Q: The target is an acyl carrier protein from Actinomycetes: MTSPATTGPAYAAVLAEVTDALHTVLDDLELDDTPITPDTRFVEDLDLESIDLVTLTAELGGRYGDRVDFPAWFASLELSDIIGLTVGQLVQYIAGCLR

The starting binder is a nanobody: EVQLLESGGGLVQPGGSLRLSCAASGFTSSHRFMSWVRQAPGKGPEWVSGINGDSTIIYYADSVQGRFTISRDNSKNTLYLQMNSLRAEDTAVYYCARSFDRTELQGNPGFYEYSRGQGTLVTVSS

Modelled complex:
């Protein structure tokens, strides 16, 4: 059973917002050689530091307001989860919060 | 390709000092967190010290606090470890490592190692 098709536009919209926020945070990095997809890993593929993730999610928190609680979410993750965290996982978290 | 080349190890008497260097190449980022890790003969690896990109956040293991000083020179892409008041238990192979520091994200220390160099041997012997 696939996910309901009626939530596809929400996923796509959140993916676009996250991608835009990433380009804002990564202004001093070259993204031309590394396409951003749902499988892209923030730490392992984009070499982001902890502070970069804080900056990214602060930017996204400003866009989504009280509907998302990134500090609570990161507090629930193990270090290995953070190292392997993908763009798609962040998008799914946000989309889940917006339902 | 990322490369980390440690140097400066050697034989030293207890109470002595050594300065380790780590030449980094294959990445150019002044915001990258870096660490020193050591492994004594027959023991598992032990994290020693870490420093963020602009040197404003620095951590030390309790075992070396007050005796070791980590620093970096971003213009030379080089990491340093000044080791003073050396003890026999400091004998180990010392590795320079590119690391992830979860502290800013989760509020307590935790470090993941991406890569390390070949290491440099420090022997502290009376």
């Amino acid at each position: 059973m696939t996910s309901p098709a009626t939530t596809g536009p929400a996923y796509a919209a959140v993916l676009a917002e996250v991608t835009d926020a990433l380009h804002t945070v990564l202004d001093d990095l070259e993204l031309d050689d590394t396409p951003i997809t749902p499988d892209t890993r923030f730490v392992e593929d984009l070499d982001l530091e902890s502070i970069d993730l804080v900056t990214l999610t602060a930017e996204l928190g400003g866009r989504y307001g009280d509907r998302v609680d990134f500090p609570a979410w990161f507090a629930s993750l193990e270090l290995s989860d953070i190292i392997g965290l993908t763009v798609g996982q962040l998008v799914q978290y946000i989309a889940g919060c917006l339902r | 390709e990322v490369q980390l080349l440690e140097s400066g190890g050697g034989l030293v008497q207890p109470g002595g000092s050594l300065r380790l260097s780590c030449a980094a190449s294959g990445f150019t980022s002044s915001h990258r967190f870096m660490s020193w890790v050591r492994q004594a003969p027959g023991k598992g690896p032990e994290w020693v010290s870490g420093i963020n990109g602009d040197s404003t956040i620095i951590y030390y293991a309790d075992s070396v606090q007050g005796r070791f000083t980590i620093s970096r020179d971003n213009s030379k892409n080089t990491l340093y470890l000044q080791m003073n008041s050396l003890r026999a238990e400091d004998t180990a192979v010392y590795y320079c490592a590119r690391s992830f520091d979860r502290t800013e994200l989760q509020g307590n220390p935790g470090f993941y190692e991406y890569s390390r160099g070949q290491g440099t041997l420090v022997t502290v012997s009376s």

Where do they meet?

A: The site combines hydrophobic target residues, including Val43, Leu53, Phe74, Leu79, Ile82 and Ile83, with the acidic Asp47, Glu49 and Asp52. The binder reaches it with its CDR1 and CDR3 loops. Numbering is sequential along each chain, not by an antibody scheme. All structures and binding effects here are computed, not measured.

Q: The first step is R102Y. What happens?

A: Binder Arg102 rests against target Leu79. With tyrosine, predicted binding is weaker, and the start remains the running best. The variant cannot be placed reliably, so its contacts offer no explanation.

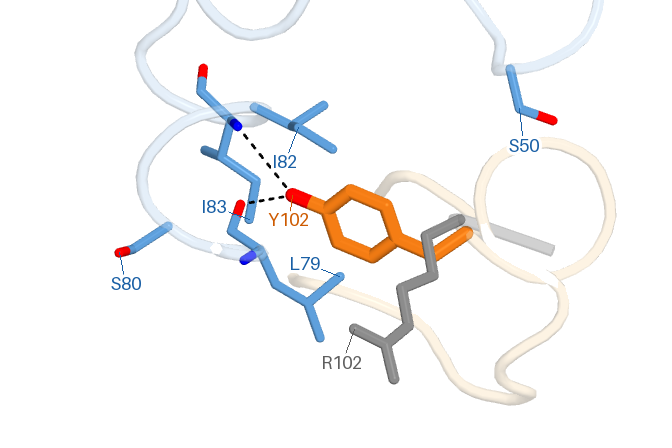
R102Y near target Leu79 and Ile82, with the old side chain gray, the new one orange and target residues blue. Throughout, dashed lines are the polar contacts of just the one model drawn; the text goes by what most predictions agree on, which may be fewer bonds.

Q: What about H31S, D101E, Q106F and Y114D together?

A: Binder His31 and Tyr114 only graze the target, while Asp101 hydrogen-bonds through its backbone to target Ser50. Binder Gln106 bonds to the backbone of target Phe74 and Leu77 and touches Ile82. The set is predicted to be deleterious. Its pose is uncertain, and no single change can be blamed.

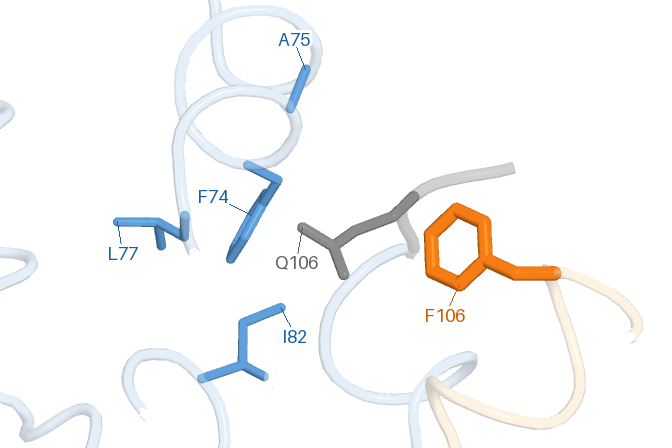
Q106F overlaid on the earlier design's pose, near target Phe74, Leu77 and Ile82.

Q: And Q106F alone?

A: This replaces the same glutamine that bonds to the target backbone, and computed binding goes down. No dependable pose emerges, but phenylalanine's side chain cannot make those hydrogen bonds, which is a plausible cause.

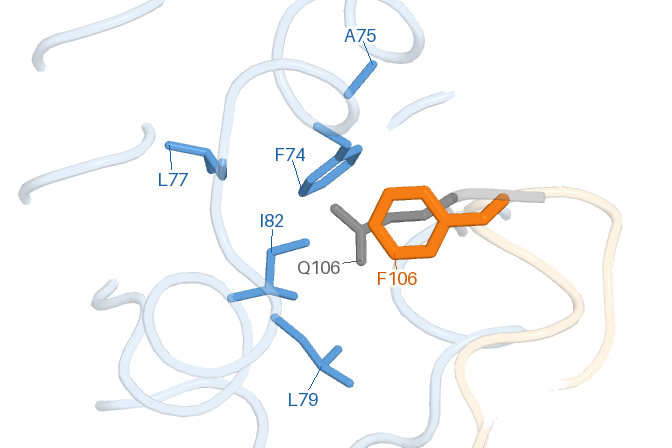
Q106F beside target Phe74, Ala75 and Leu77.

Q: How does L105Y fare?

A: Binder Leu105 nestles among target Leu53, Val54, Phe74 and Ile82, its backbone bonding to Ser50. Predicted binding is reduced. The placement is unclear, though tyrosine may be too bulky or polar for this patch.

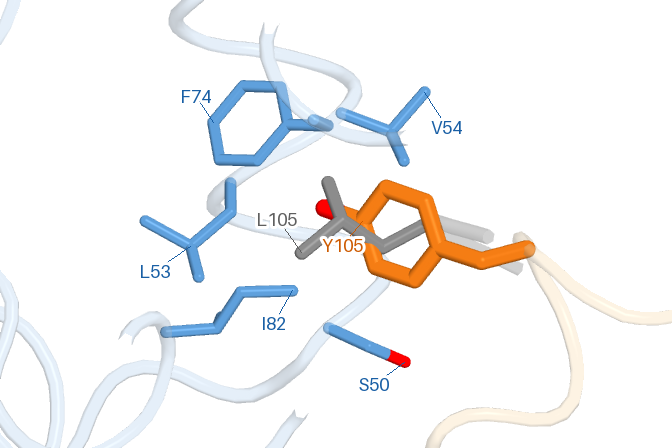
L105Y among target Leu53, Val54, Phe74 and Ile82.

Q: What does R32Y do?

A: Binder Arg32 lies against target Asp47, forming a salt bridge and a hydrogen bond to its backbone. The change is predicted to be damaging. The pose is unresolved, but losing a positive charge beside an acid probably matters.

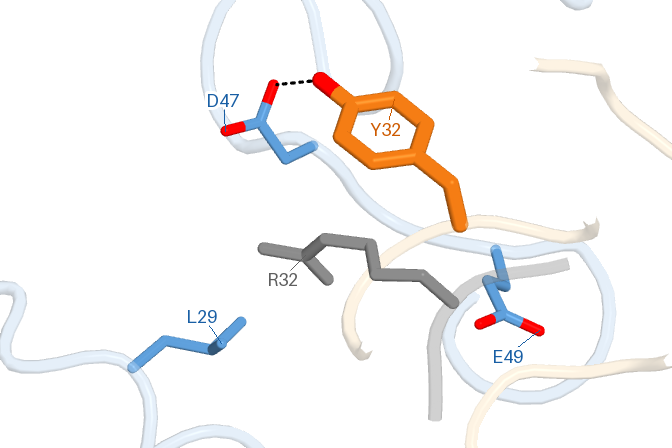
R32Y near target Leu29, Asp47 and Glu49.

Q: And Y114F?

A: Binder Tyr114 brushes target Val43 and Asp47. Predicted binding is much stronger, making this the running best. Binder Phe114 settles against target Val43 and Ile83, suggesting that the ring fits this nonpolar surface better without its hydroxyl. Elsewhere, binder His31 engages target Glu49 and Asp52, and binder Glu104 reaches target Ile51.

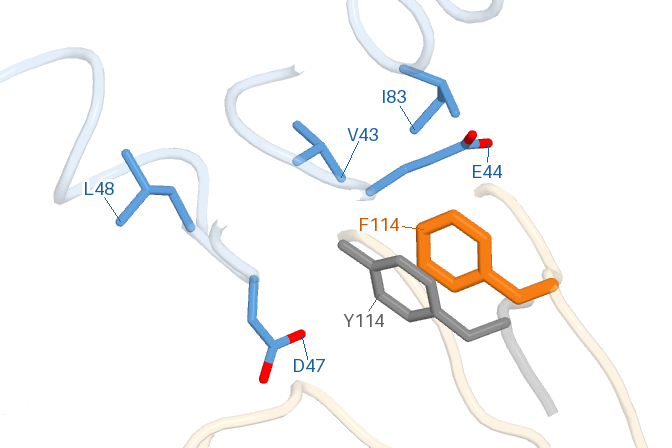
Y114F near target Val43, Asp47 and Ile83.

Q: With Phe114 carried forward, what about T103W?

A: Binder Thr103 has only a glancing contact with target Ser50. Computed binding goes down. The tryptophan finds no lasting partner, and binder His31 loses its contacts with target Glu49 and Asp52, while binder Arg32 loses a salt bridge to that glutamate. Despite some new contacts elsewhere, the cost may come indirectly through CDR1.

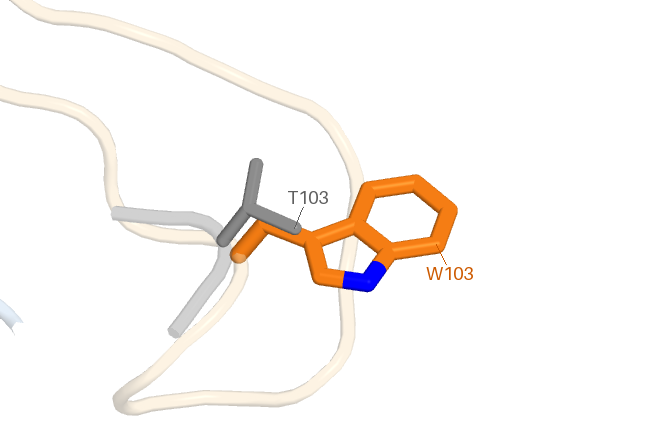
T103W, with no target residue close enough to be drawn.

Q: What follows from L105G?

A: In the running best, binder Leu105 touches target Ser50, Leu53, Phe74 and Ile82. Predicted binding is far weaker, with no reliable pose. Glycine presumably leaves the patch unfilled and may loosen the loop.

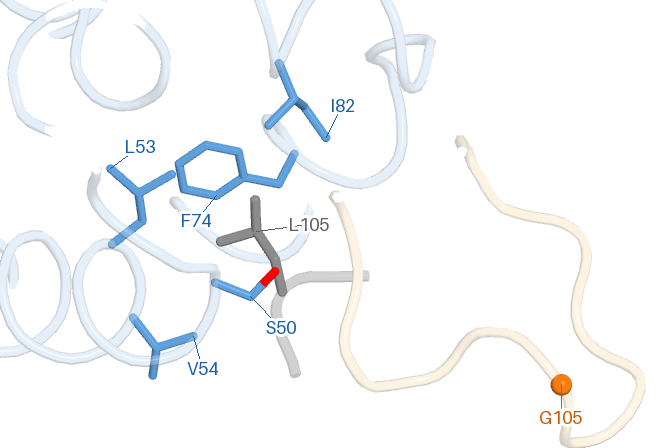
L105G overlaid on the earlier design's pose, near target Leu53, Phe74 and Ile82.

Q: Suppose a step combines R102P, L105I, Y112F and F114V?

A: Binder Arg102 and Tyr112 meet target Leu79, binder Leu105 fills its hydrophobic patch, and binder Tyr112 and Phe114 share target Ile83. The combination is predicted to be highly damaging. The binder has no clear placement; altered packing or a proline-constrained loop could contribute, but the changes cannot be separated.

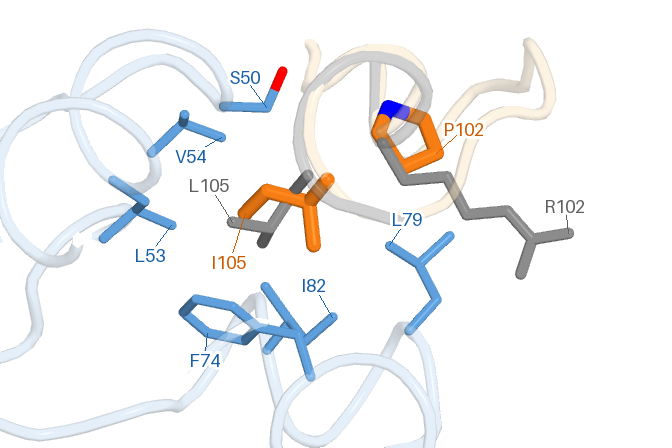
L105I and R102P near target Leu53, Phe74 and Leu79.

Q: What about L105Y now that Phe114 is present?

A: The binder's leucine again starts against target Ser50, Leu53, Phe74 and Ile82. Predicted binding is greatly reduced, and the pose is again uncertain. Together with glycine, this suggests that the patch needs a side chain of a particular size and shape.

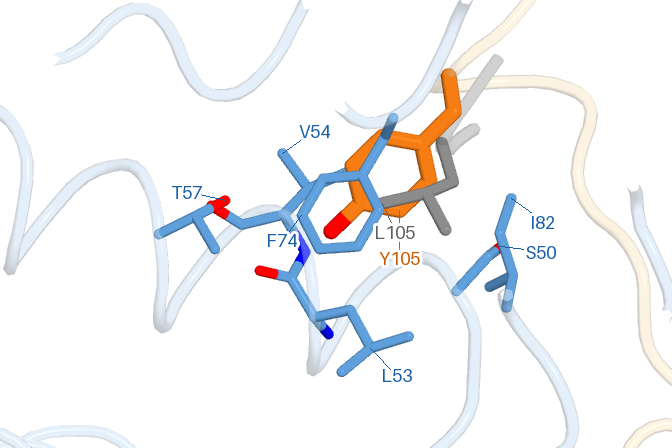
L105Y near target Leu53, Thr57, Phe74 and Ile82.

Q: How does H31Y turn out?

A: Binder His31 touches target Leu29 and Glu49 and hydrogen-bonds to Asp52 and the Asp47 backbone. The change is predicted to be deleterious. Tyrosine merely skims target Glu49, which also loses its salt bridge with binder Arg32. The missing polar contacts are the likely cause.

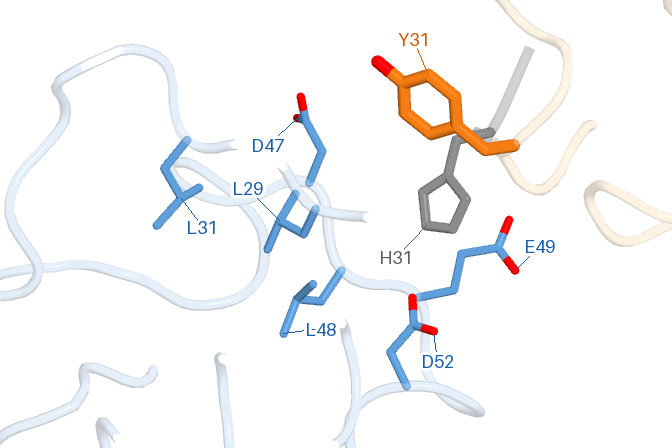
H31Y near target Asp47, Glu49 and Asp52.

Q: And H31R, S99T, E104L and F111V together?

A: Binder His31 holds those same contacts, and Glu104 lies against target Ser50 and Ile51. Binder Ser99 and Phe111 graze target Glu49 and Leu79, respectively. Predicted binding is improved, so all four changes join the running best.

Binder Arg31 forms salt bridges with target Asp28 and Asp52, and binder Leu104 rests on target Ile51, while the other two stay peripheral. Binder Arg102 takes over Gln106's contacts with target Phe74, Leu77 and Ile82. Better charge pairing and hydrophobic matching may both help, though neither is isolated.

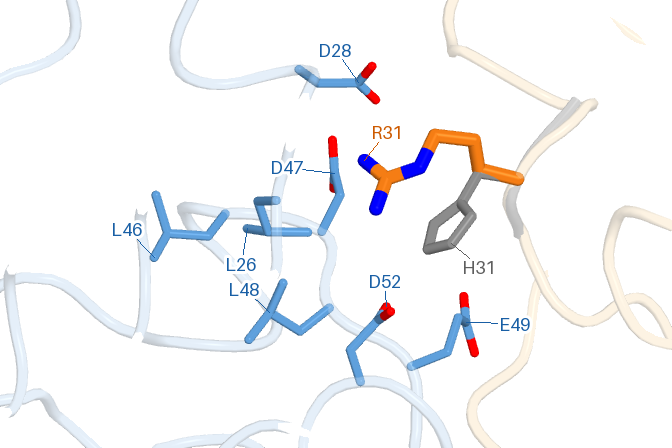
H31R near target Asp28, Asp47, Glu49 and Asp52.

Q: From there, what does F100W do?

A: Binder Phe100 sits against target Val43, Glu49, Ser50, Ile82 and Ile83. Computed binding goes up, and this becomes the running best. Tryptophan keeps those partners, also reaches target Leu53 and Leu79, and hydrogen-bonds to the Leu48 backbone. Its larger ring probably fills the space better while offering an NH donor. Binder Arg102 releases its bonds to the target backbone, where binder Gln106 engages again.

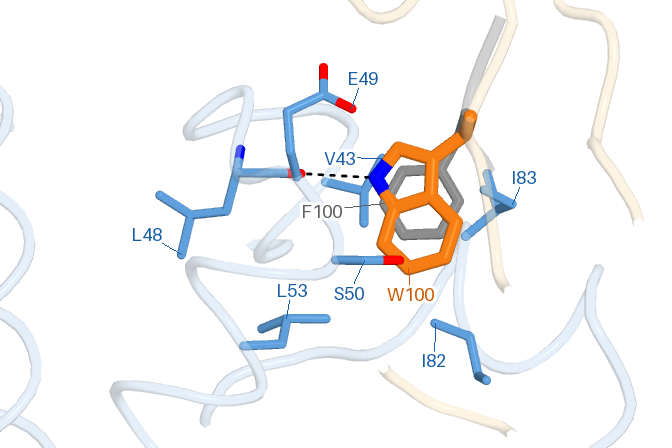
F100W among target Val43, Leu48, Leu53 and Ile83.

Q: What comes of R31S, D101S, L105T and Y112F?

A: Binder Arg31 now touches target Leu31 and bonds to the Asp47 backbone. Binder Asp101 bonds to target Ser50, binder Leu105 occupies its patch, and binder Tyr112 covers target Leu79, Ser80 and Ile83. Computed binding goes down sharply. In the binder, Ser101 and Phe112 preserve the old contacts, but Ser31 hardly reaches the target and Thr105 has no stable contact. The latter two changes are therefore the likelier causes.

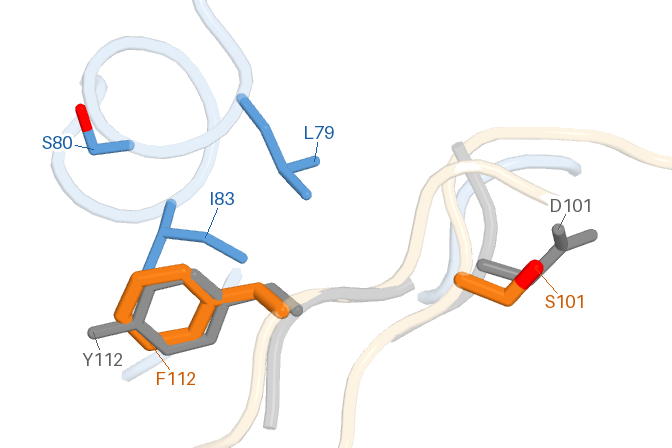
Y112F and D101S, with target Leu79, Ser80 and Ile83.

Q: What about R31E, F33S, Q106I and Y112H?

A: Binder Arg31 and Tyr112 start as just described. The binder's Phe33 backbone bonds to target Glu49, and binder Gln106 to the backbone of target Phe74 and Leu77. Predicted binding is much weaker. Binder Ser33 adds a bond to target Glu49, but binder Glu31 scarcely touches the target and His112 misses target Ser80. Binder Ile106 meets target Phe74 and Ala75 without hydrogen bonds. That loss and repulsion between acids may both contribute.

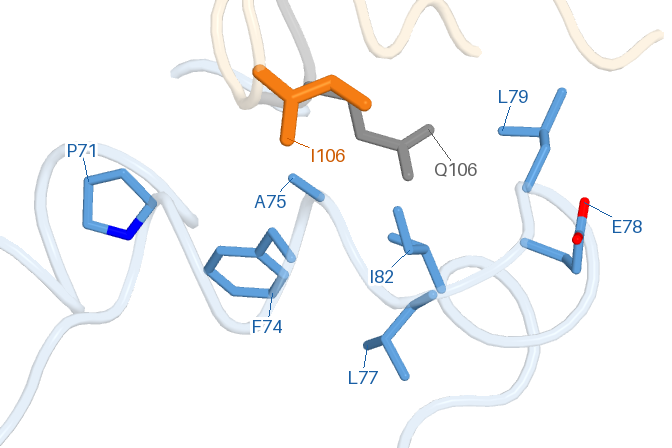
Q106I near target Phe74, Ala75 and Leu77.

Q: And W100L, L104R, L105I and V111I?

A: Binder Trp100 and Leu105 cover much of the hydrophobic surface, Leu104 touches target Ile51, and binder Val111 brushes target Leu79. This step is predicted to be strongly deleterious. Binder Leu100 retains only target Glu49, Ser50 and Ile83, and binder Ile105 loses target Val54. Binder Arg104 keeps its partner, while Ile111 has none. Reduced packing is a reasonable explanation, though no change is isolated.

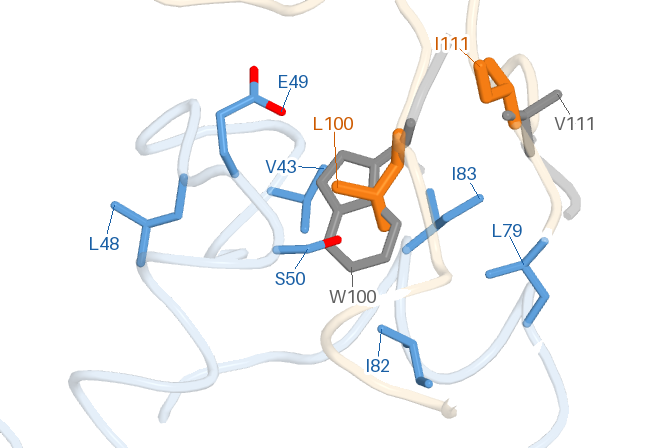
W100L and V111I, with target Val43, Leu79, Ile82 and Ile83.

Q: How does R102L fare?

A: Binder Arg102 leans on target Leu79. Predicted binding is greatly reduced. Leucine keeps that contact, so local packing does not explain the result. The effect may be indirect, since binder Leu105 loses target Leu53 and Val54, and binder Arg31 loses its bond to target Asp47.

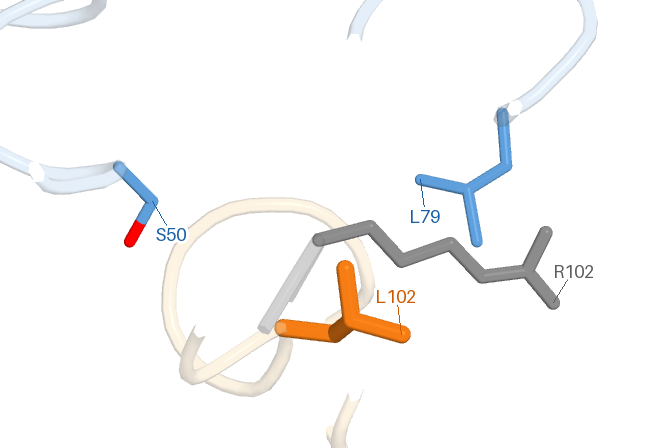
R102L near target Ser50 and Leu79.

Q: What does Q106F do in this running best?

A: Binder Gln106 bonds to the backbone of target Phe74 and Leu77 and touches Ile82. The change is predicted to be very damaging. Phenylalanine lies against target Pro71, Phe74 and Ala75, and binder Arg102 inherits the glutamine's contacts. However, binder Arg32, Leu105 and Phe114 lose contacts with target Glu49, Val54 and Val43, respectively, suggesting that accommodating the ring disturbs the wider interface.

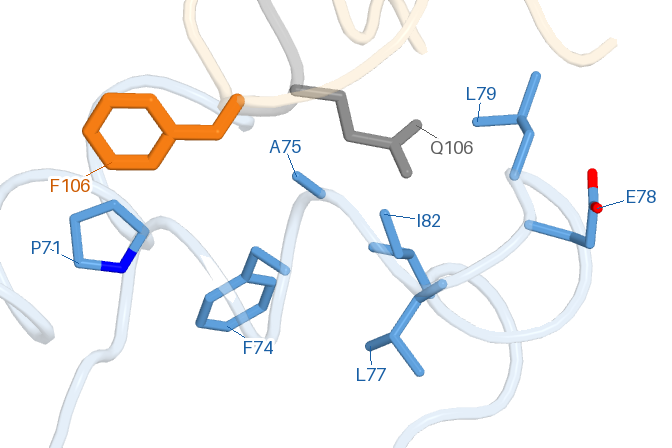
Q106F near target Pro71, Phe74, Ala75 and Leu77.

Q: Which design comes out best overall?

A: It is the one from the F100W step, which also carries H31R, S99T, E104L, F111V and Y114F. Its predicted binding is far stronger than the start's, and its interface is modelled with confidence.

Its sequence is: EVQLLESGGGLVQPGGSLRLSCAASGFTSSRRFMSWVRQAPGKGPEWVSGINGDSTIIYYADSVQGRFTISRDNSKNTLYLQMNSLRAEDTAVYYCARTWDRTLLQGNPGVYEFSRGQGTLVTVSS

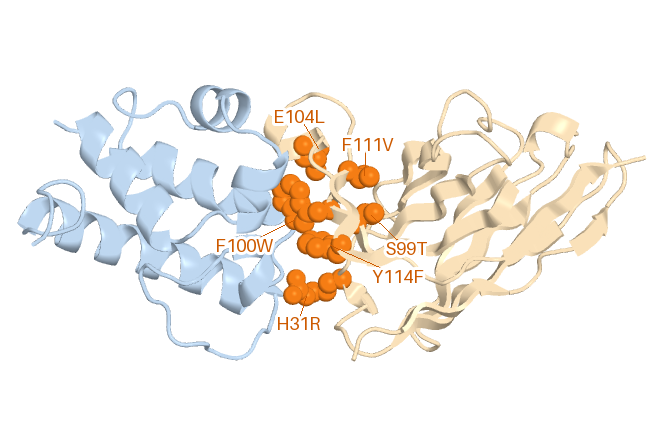
The whole final complex, with the target pale blue, the binder pale orange and side chains that differ from the start as orange spheres.

Q: What does this target want from a binder?

A: The predictions favor closely fitted hydrophobic side chains in CDR3: tryptophan at binder position 100, leucine at 105 against target Leu53, Val54, Phe74 and Ile82, and phenylalanine at 114 against target Val43 and Ile83. Around these, they favor glutamine at binder position 106 to hydrogen-bond to the target backbone, arginine at 102, and arginines at 31 and 32 facing the target's acidic stretch, although the support for binder Arg31 comes only from combined changes.

They disfavor glycine or tyrosine at binder position 105, tyrosine at 31 or 32, tyrosine or leucine at 102, tryptophan at 103, and phenylalanine at 106. A larger ring is predicted to help where it extends existing packing, as at 100, and to hurt where it displaces a polar anchor.